Reading the interface between a minibinder and a GAF domain

The target is a GAF domain-containing protein from an Omnitrophica bacterium, and the sequence used here may be just one domain of it.

Target sequence: MPTQELIGEVEAALRGAIESKAPFQSALELIAGAFEARTTTLHYADSKTRFLFLVADTGLPDGLRAVTTKIPYGKGMAGICVERKDVVSVCNLQTDSSGVAKPGAKETRVAGAIVVPVFACDGFEVVGTLGIGKSEEHEYSEAEKALIAECAKTLGPALETWAGKGCPGL

The site spans strands, a helical stretch and neighbouring loops. It offers nonpolar residues such as Leu64, Val67, Ile71 and Met77, along with charged ones such as Arg38 and Lys75.

The starting minibinder, 74 residues long: SYKEFILEFLIFLGFEEEEIEEFFYLLKNGTHEEAVKFMANYLIKNGFISDEEAEKVIEALKKDLEKEEEEERR

Modelled complex:
């Protein structure tokens, strides 16, 4: 999907009054399709409590969704992302000695994962994180990182509006 | 498979290599409950879930693993 077309579709999914979490779910489905992502996550970063809260996701089984619903600042890729205000990525996990050998290399090989900050309109505060996981080894190119960052930029104003209304549906 | 999801999320949640190795060792050589309790204990220690939330989380993770095991038997 061309870059401008994806951004336009994400903007369209977020257009209108943000009265629930449903527009974020629609936006993530577009992003997941464009990156052929096994998983996507959008967390709201609440600076008062210093927790991130899961707003929307694609591809998560129920148990894994339960463990990603609430993430402390500084913990995990998303918590580190909000603290550093910068991209956090792993291109693969090389569990050469134990993980790769025991369950079978192909079955346990971790796809690349990336988390980008979702900035407030001021460009300084982080109001959320956008996470993308793939089931295969993947090194995110500079072009891919830029497109993910553009998606995150589109999500920022919508997240601020939604949070200003009391986080409806959270 | 579900096991591929678990590995992705252990990394996402900040597990170190030794903790990931222990989880998969328990999953292969112990019970699903032992492996999931190991994960839950890590999550409690690091503030992702409370002790009160742990039982529901453990049951949800066990259910996902049981579904995967049933599909593999077929």
């Amino acid at each position: 999907m061309p870059t401008q077309e994806l951004i336009g579709e994400v903007e369209a999914a977020l257009r209108g009054a943000i009265e629930s979490k449903a527009p974020f779910q629609s936006a993530l489905e577009l992003i997941a399709g464009a990156f052929e992502a096994r998983t996507t996550t959008l967390h709201y970063a609440d600076s008062k409590t210093r927790f991130l809260f899961l707003v929307a996701d694609t591809g998560l089984p129920d148990g894994l969704r339960a463990v990603t619903t609430k993430i402390p600042y500084g913990k995990g890729m998303a918590g580190i992302c909000v603290e550093r205000k910068d991209v956090v990525s792993v291109c693969n996990l090389q569990t050469d000695s134990s993980g790769v050998a025991k369950p079978g290399a192909k079955e346990t090989r971790v796809a690349g994962a990336i988390v980008v900050p979702v900035f407030a309109c001021d460009g300084f505060e982080v109001v959320g994180t956008l996470g993308i996981g793939k089931s295969e080894e993947h090194e995110y190119s500079e072009a891919e990182k830029a497109l993910i960052a553009e998606c995150a930029k589109t999500l920022g104003p919508a997240l601020e509006t939604w949070a200003g209304k009391g986080c409806p549906g959270l | 498979s579900y096991k591929e999801f678990i590995l992705e999320f252990l990394i996402f949640l900040g597990f170190e290599e030794e903790e990931i190795e222990e989880f998969f060792y328990l999953l292969k050589n112990g019970t699903h409950e032992e492996a999931v309790k190991f994960m839950a204990n890590y999550l409690i220690k690091n503030g992702f879930i409370s002790d009160e939330e742990a039982e529901k989380v453990i049951e949800a993770l066990k259910k996902d693993l049981e579904k995967e095991e049933e599909e593999e038997r077929r």

This binder meets the target mainly through its first helix, with further contacts from its other helices and the loop around its residue 48. Each design below alters the baseline, meaning the best design so far. None of these binders has been made or tested, so every structure and binding effect is a computed prediction.

Is the binder predicted to attach better after Phe48→Ile? No, it attaches less well in the model. In its loop, the binder's Phe48 lies against the target's Ile71, Pro72 and Lys75. Isoleucine keeps only Pro72, and the binder settles into a different position. It is still nonpolar, but a short, branched side chain seems unable to cover the surface that a flat ring does.

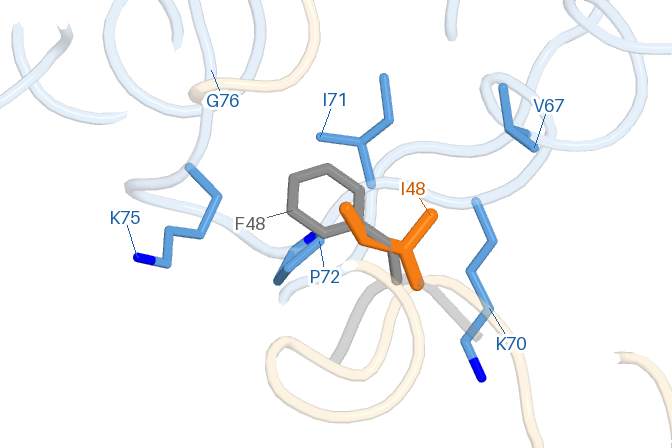
Phe48→Ile near the target's Ile71, Pro72 and Lys75, with the old side chain gray, the new one orange and target residues blue. Each close-up shows one of several predicted models, with close polar atoms joined by dashes; the description keeps to bonds found in a majority of the models.

What should Phe48→Tyr do to target engagement? The prediction is stronger engagement. Tyrosine preserves the ring's contacts with the target's Ile71, Pro72 and Lys75 and adds a hydrogen bond to the backbone of Gly76. That bond, available through the new hydroxyl, is the likeliest source of the gain. Elsewhere, the binder's Glu17 picks up the target's Lys102, while its Ile11 eases away from Val90 and Leu93. The design with Tyr48 becomes the baseline.

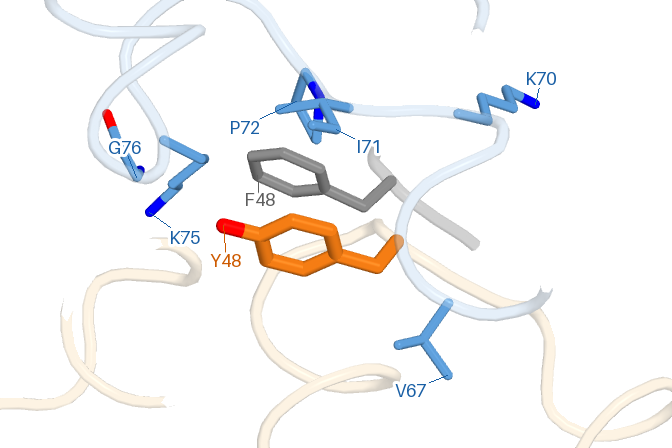
Phe48→Tyr beside the target's Ile71, Pro72, Lys75 and Gly76.

Could Leu10→Arg cost the binder some of its grip? Yes, the predicted grip loosens greatly. Leu10, in the first helix, has no lasting contact with the target, and arginine only grazes the target's Gln94. Yet the binder moves, and its Phe5 loses the target's Arg38, Thr39 and Pro61. Perhaps the leucine supports the binder's own fold in a way that a charged side chain cannot.

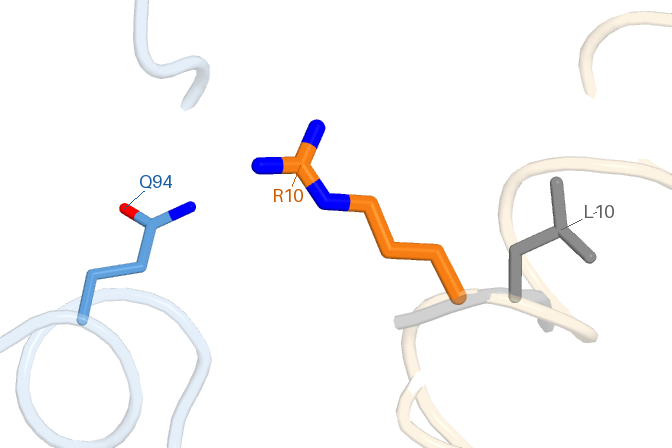
Leu10→Arg with the target's Gln94.

Do we expect better attachment when Lys3→Arg accompanies Leu10→Arg? No, we expect it to be far worse than the baseline's. Neither first-helix position holds the target before or after, but the binder's Phe12 loses the target's Ile71 and Ala78. Arg10 is the natural suspect, since it does so much harm alone, and the conservative substitution at position 3 offers no rescue.

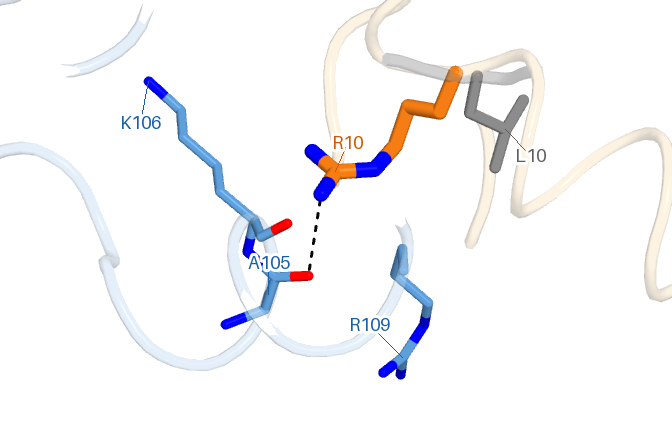
Leu10→Arg with the target's Ala105, Lys106 and Arg109.

What follows for engagement from Glu4→Tyr together with Phe12→Asn? Probably no change, according to the model. Phe12, in the first helix, nestles among the target's Thr68, Ile71, Met77, Ala78 and Val115. Asparagine keeps only Met77, including the hydrogen bond between their backbones. Meanwhile Tyr4 rests against the target's Ser135 and Glu136, where glutamate merely brushed Glu107 and Ser135. The binder's Phe5 and Glu8 also gain Ser135, and its Glu68 forms a salt bridge with the target's Arg38. Gains may be offsetting losses, but we cannot separate them, and the baseline stands.

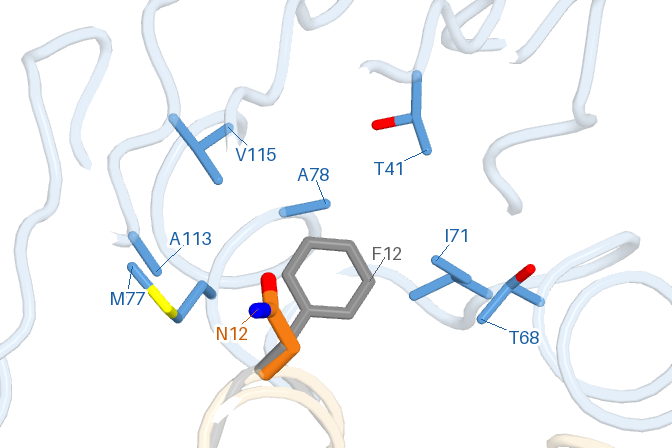
Phe12→Asn among the target's Thr68, Ile71, Met77, Ala78 and Val115.

Might Phe5→Ala with Leu7→Met weaken the hold? Yes, the computed hold is weaker. Phe5 spreads from the first helix across the target's Arg38, Thr39, Pro61 and Leu64, whereas alanine's methyl group scarcely reaches Arg38 and Leu64. Leu7 has only a glancing contact with the target's Thr108, and methionine loses it. The missing ring is the more plausible cause, though neither substitution is tried alone.

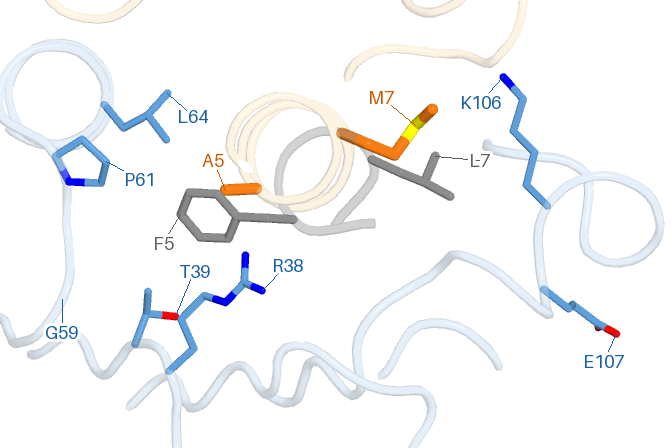
Phe5→Ala and Leu7→Met, with target residues including Arg38, Thr39, Pro61 and Leu64.

Would Phe12→Leu and Glu17→Gln improve attachment? No, predicted attachment is much poorer. Leucine is nonpolar, yet like asparagine it retains only the target's Met77 and the backbone hydrogen bond. In the second helix, Gln17 trades glutamate's contact with the target's Lys102 for faint touches in that neighbourhood, and gives up a charge that suits lysine. Either loss could contribute.

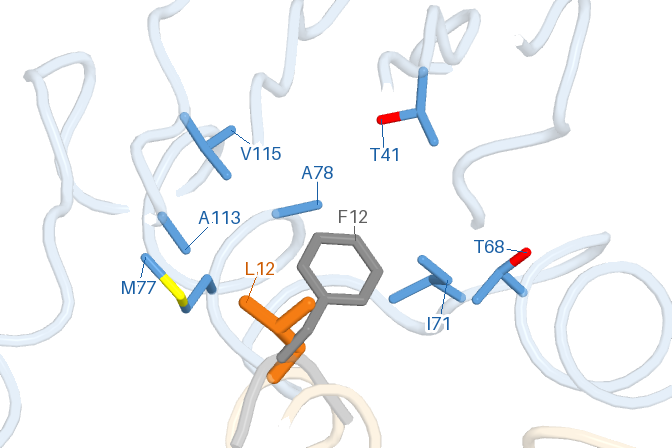
Phe12→Leu among the target's Thr68, Ile71, Met77, Ala78 and Val115.

What would you predict for engagement after Tyr48→Leu? It is probably much weaker. Leucine holds the target's Pro72 but loses Ile71, Lys75 and the hydrogen bond to Gly76. The binder repositions, and its Asn46 stops hydrogen bonding to the target's Lys75. Removing the ring appears to unsettle its neighbours too.

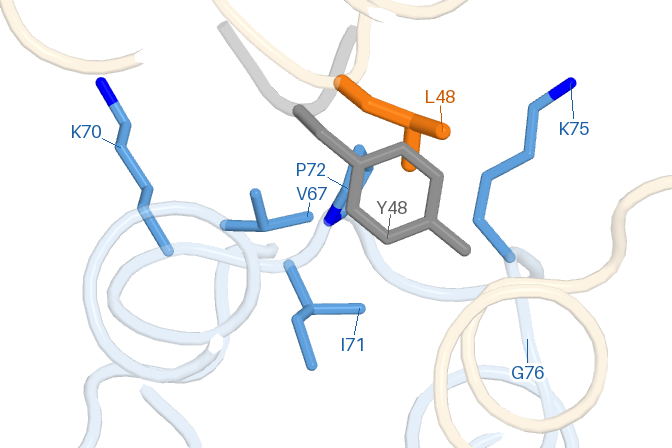
Tyr48→Leu near the target's Ile71, Pro72, Lys75 and Gly76.

Could Tyr48→Val loosen the grip? Yes, the modelled grip loosens sharply. Valine likewise reaches only the target's Pro72, and the binder's Asn46 no longer leans against Lys75. Isoleucine, leucine and valine all leave the same surface uncovered, which suggests that this position needs an aromatic ring's breadth and reach.

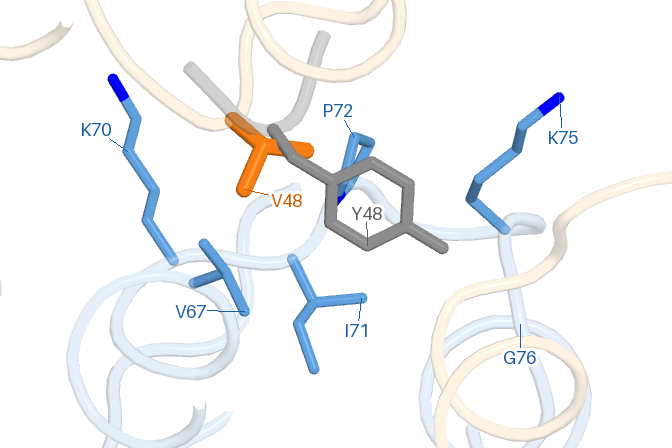
Tyr48→Val near the target's Ile71, Pro72, Lys75 and Gly76.

Does the binder attach better with Glu8→Val and Leu43→Tyr? No, it is predicted to attach far less well. Glu8 extends from the first helix over the target's Ala111, Ala113 and Gly133, and the shorter valine keeps only Ala111. In the third helix, Tyr43 meets the target's Val67 just as leucine does, but nearby Asn46 loses the target's Lys75 altogether. Lost reach at position 8 and extra bulk at 43 are both possible causes.

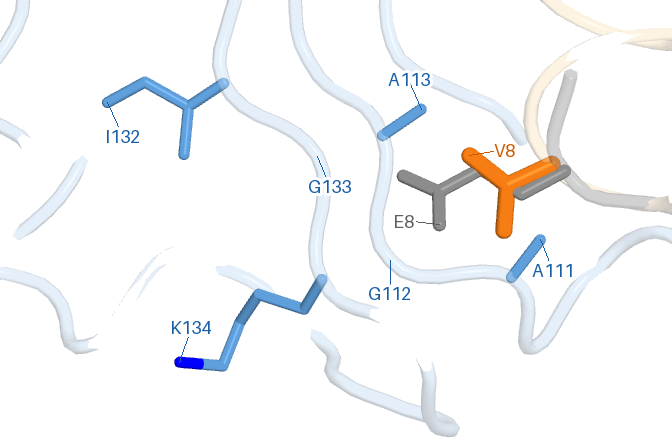
Glu8→Val beside the target's Ala111, Ala113 and Gly133.

How should engagement respond to Leu43→Pro? The model expects it to fall steeply. Proline gives up leucine's contact with the target's Val67, and the binder's Asn46 again parts from Lys75. Proline lacks the backbone amide hydrogen that a helix relies on, so it may distort the stretch leading to Asn46. Both replacements for Leu43 coincide with that same loss, hinting that leucine helps position its neighbour.

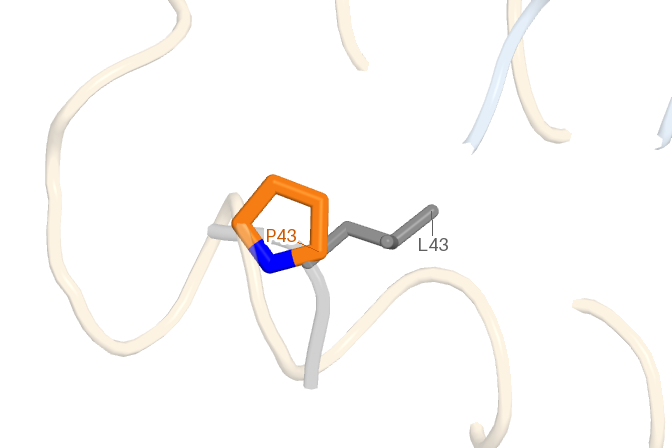
Leu43→Pro with the old binder laid onto the new pose and no target residue near enough to draw.

Is any grip at risk from Phe5→His plus Phe12→Leu? Yes, the predicted loss is large. Histidine's smaller, more polar ring keeps the target's Arg38 and Pro61 but lets go of Thr39 and Leu64. Leu12 again holds only Met77. Both designs carrying Leu12 fare very poorly, but each has another substitution, and the design with Asn12 holds level. Phenylalanine evidently fills this hollow best, though we cannot say what losing it alone would cost.

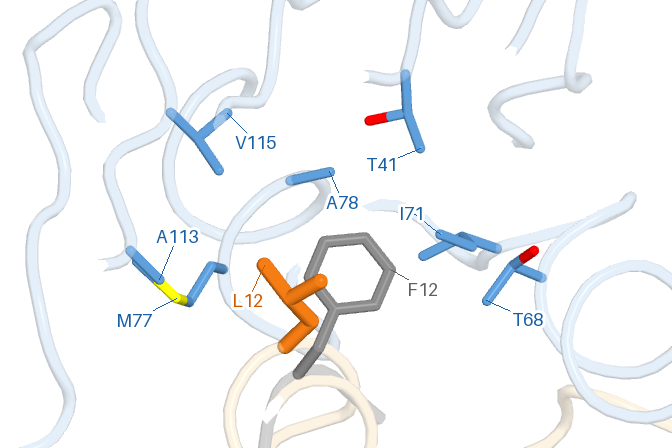
Phe12→Leu with the target's Thr68, Ile71, Met77, Ala78 and Val115.

Can we expect Ala60→Gln and Leu61→Asn to make the binder attach better? No, the computed attachment is worse. In the fourth helix, Gln60 reaches the target's Asp62 and Gly63, where alanine only skims Gly63. Asn61 keeps leucine's contact with Gly63 and adds a hydrogen bond to its backbone. These local gains do not explain the decline. Farther away, the binder's Glu17 leaves the target's Lys102 and approaches the like-charged Glu107, which may count against it.

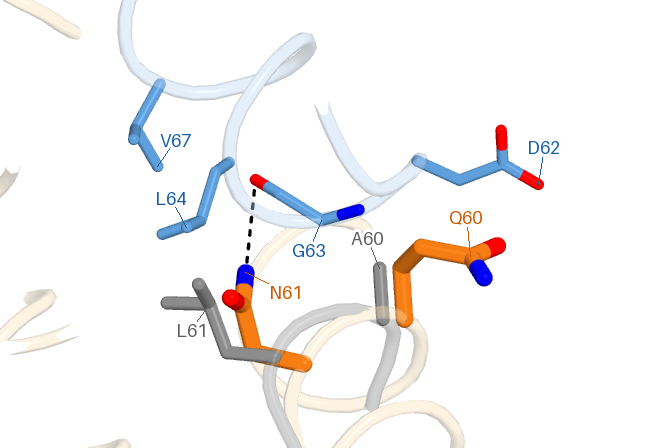
Ala60→Gln and Leu61→Asn beside the target's Asp62, Gly63 and Leu64.

What is the likely consequence of Ile11→Asp with Leu61→Ser? Engagement is predicted to weaken. Ile11, in the first helix, lightly touches the target's Met77, Val90 and Leu93. Aspartate sits against Val90 and forms a salt bridge with Arg109, while Ser61 retains just a trace of leucine's contact with the target's Gly63. The bridge may not repay the cost of putting a charge in nonpolar surroundings. This is also another decline with a polar residue replacing Leu61.

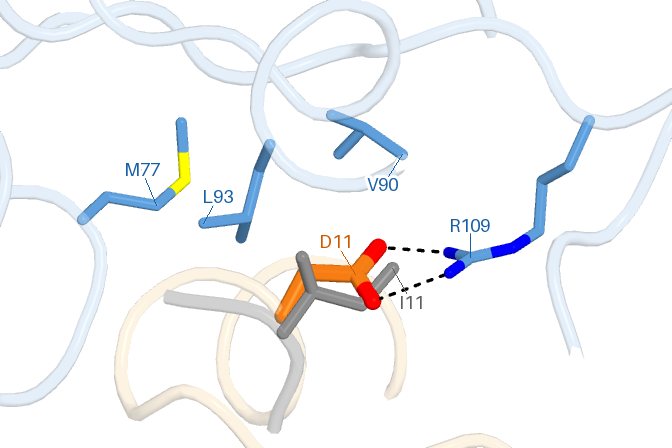
Ile11→Asp near the target's Met77, Val90, Leu93 and Arg109.

Could Glu18→Arg and Val57→Glu cost some grip? Yes, the grip slackens in the prediction. Position 18, in the second helix, stays clear of the target either way. In the fourth helix, Glu57 exchanges valine's light touch on the target's Val67 for contact with Ala66, and neither offers its charge a partner. The binder's Glu8 also leaves the target's Gly133 and pairs with Arg38. That salt bridge turns up in several weaker designs, so it is no sign of progress in itself.

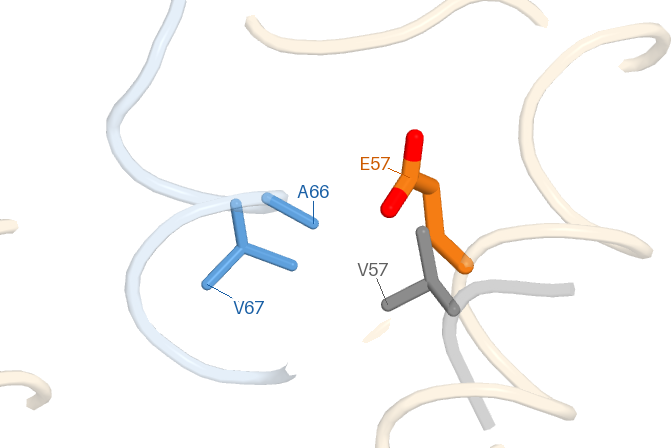
Val57→Glu beside the target's Ala66 and Val67.

Should the binder attach better after Glu4→Asn and Lys28→Glu? Yes, it is predicted to attach better. Asn4 settles against the target's Val110, replacing glutamate's faint contacts with Glu107 and Ser135. Position 28, in the second helix, remains off the interface. The binder's Phe5 gains the target's Ser135, its Glu8 hydrogen bonds to that residue's backbone, and its Glu68 pairs with the target's Arg38. The same gains accompany Tyr4, so removing a negative charge near the target's Glu107 and Glu136 may help, although Glu28 could contribute too. Both substitutions enter the baseline.

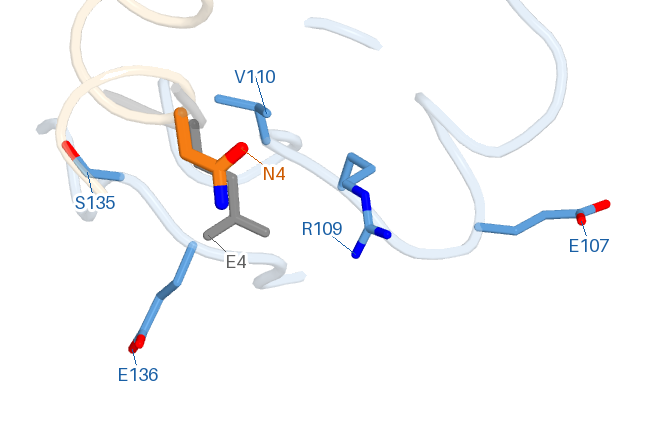
Glu4→Asn among the target's Glu107, Val110, Ser135 and Glu136.

What does Asn29→Glu mean for engagement? Probably no change, by the prediction. Neither side chain at this second-helix position makes lasting contact with the target. Elsewhere, the binder's Lys3 gains a salt bridge to the target's Glu107 and its Asn4 bonds to the backbone of Val110, while its Phe5 loses Ser135 and its Glu8 loses Ala113 and a bond to Lys134. These exchanges seem to balance, and the baseline is kept.

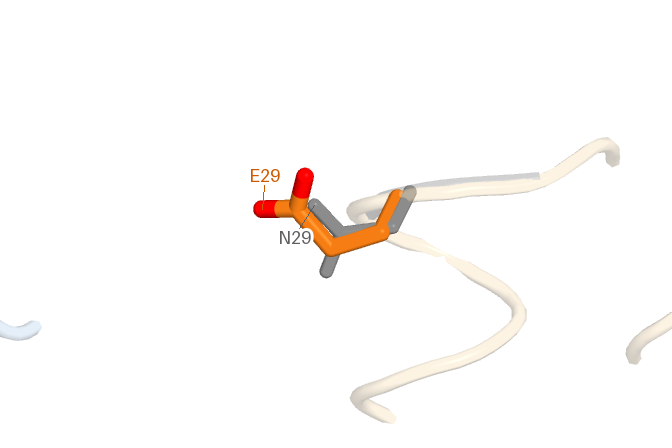
Asn29→Glu with the old binder laid onto the new pose and no target residue near enough to draw.

Might Asp64→Thr weaken the binder's grip? No, the predicted grip stays about the same. From the fourth helix, Asp64 touches the target's Pro61 and hydrogen bonds to the backbone of Gly63 and Leu64. Threonine gives up those bonds but lies against Pro61 and Leu64, apparently a fair exchange. The first helix rearranges its contacts much as it does with Glu29, and the baseline remains.

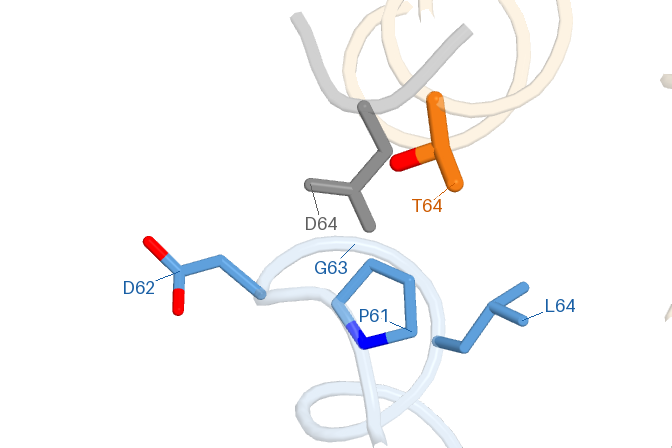
Asp64→Thr beside the target's Pro61, Gly63 and Leu64.

The best design overall therefore carries Glu4→Asn, Lys28→Glu and Phe48→Tyr. It is predicted to bind better than the start, and its modelled interface is a confident one.

Final sequence: SYKNFILEFLIFLGFEEEEIEEFFYLLENGTHEEAVKFMANYLIKNGYISDEEAEKVIEALKKDLEKEEEEERR

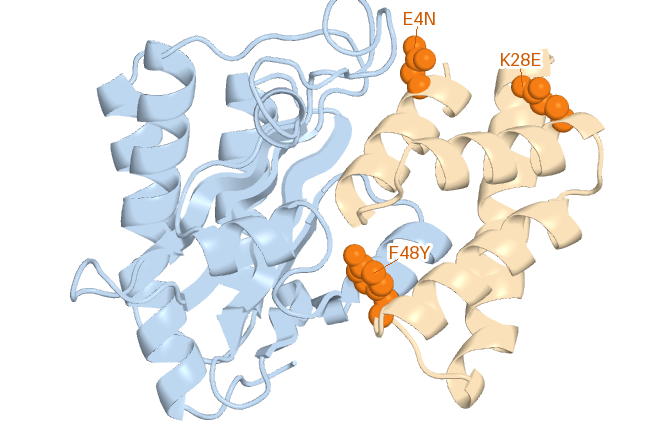
The whole final complex, with the target pale blue, the binder pale orange and the side chains that differ from the start as orange spheres.

What, then, does this target want? The predictions most clearly favor an aromatic ring at binder position 48, across the target's Ile71, Pro72 and Lys75, with tyrosine preferred for its likely bond to Gly76. With less certainty, because the substitutions come in pairs, they favor phenylalanine at 5 over the target's Arg38, Pro61 and Leu64, phenylalanine at 12 in the hollow by Met77, a long polar glutamate at 8 and a neutral residue at 4. Around these, the modelled interface uses the binder's Phe9, Leu43, Val57 and Leu61 against the target's helix, its Asn46 against Lys75 and its Glu68 against Arg38. Position 64 accepts aspartate or threonine.

The predictions argue against aliphatic side chains at 48, proline at 43 and arginine at 10, even though Leu10 itself does not hold the target. More tentatively, they discourage acidic residues at 11 and 57 and small polar ones at 61. Added polar contacts are favored where they preserve the nonpolar fit already in place.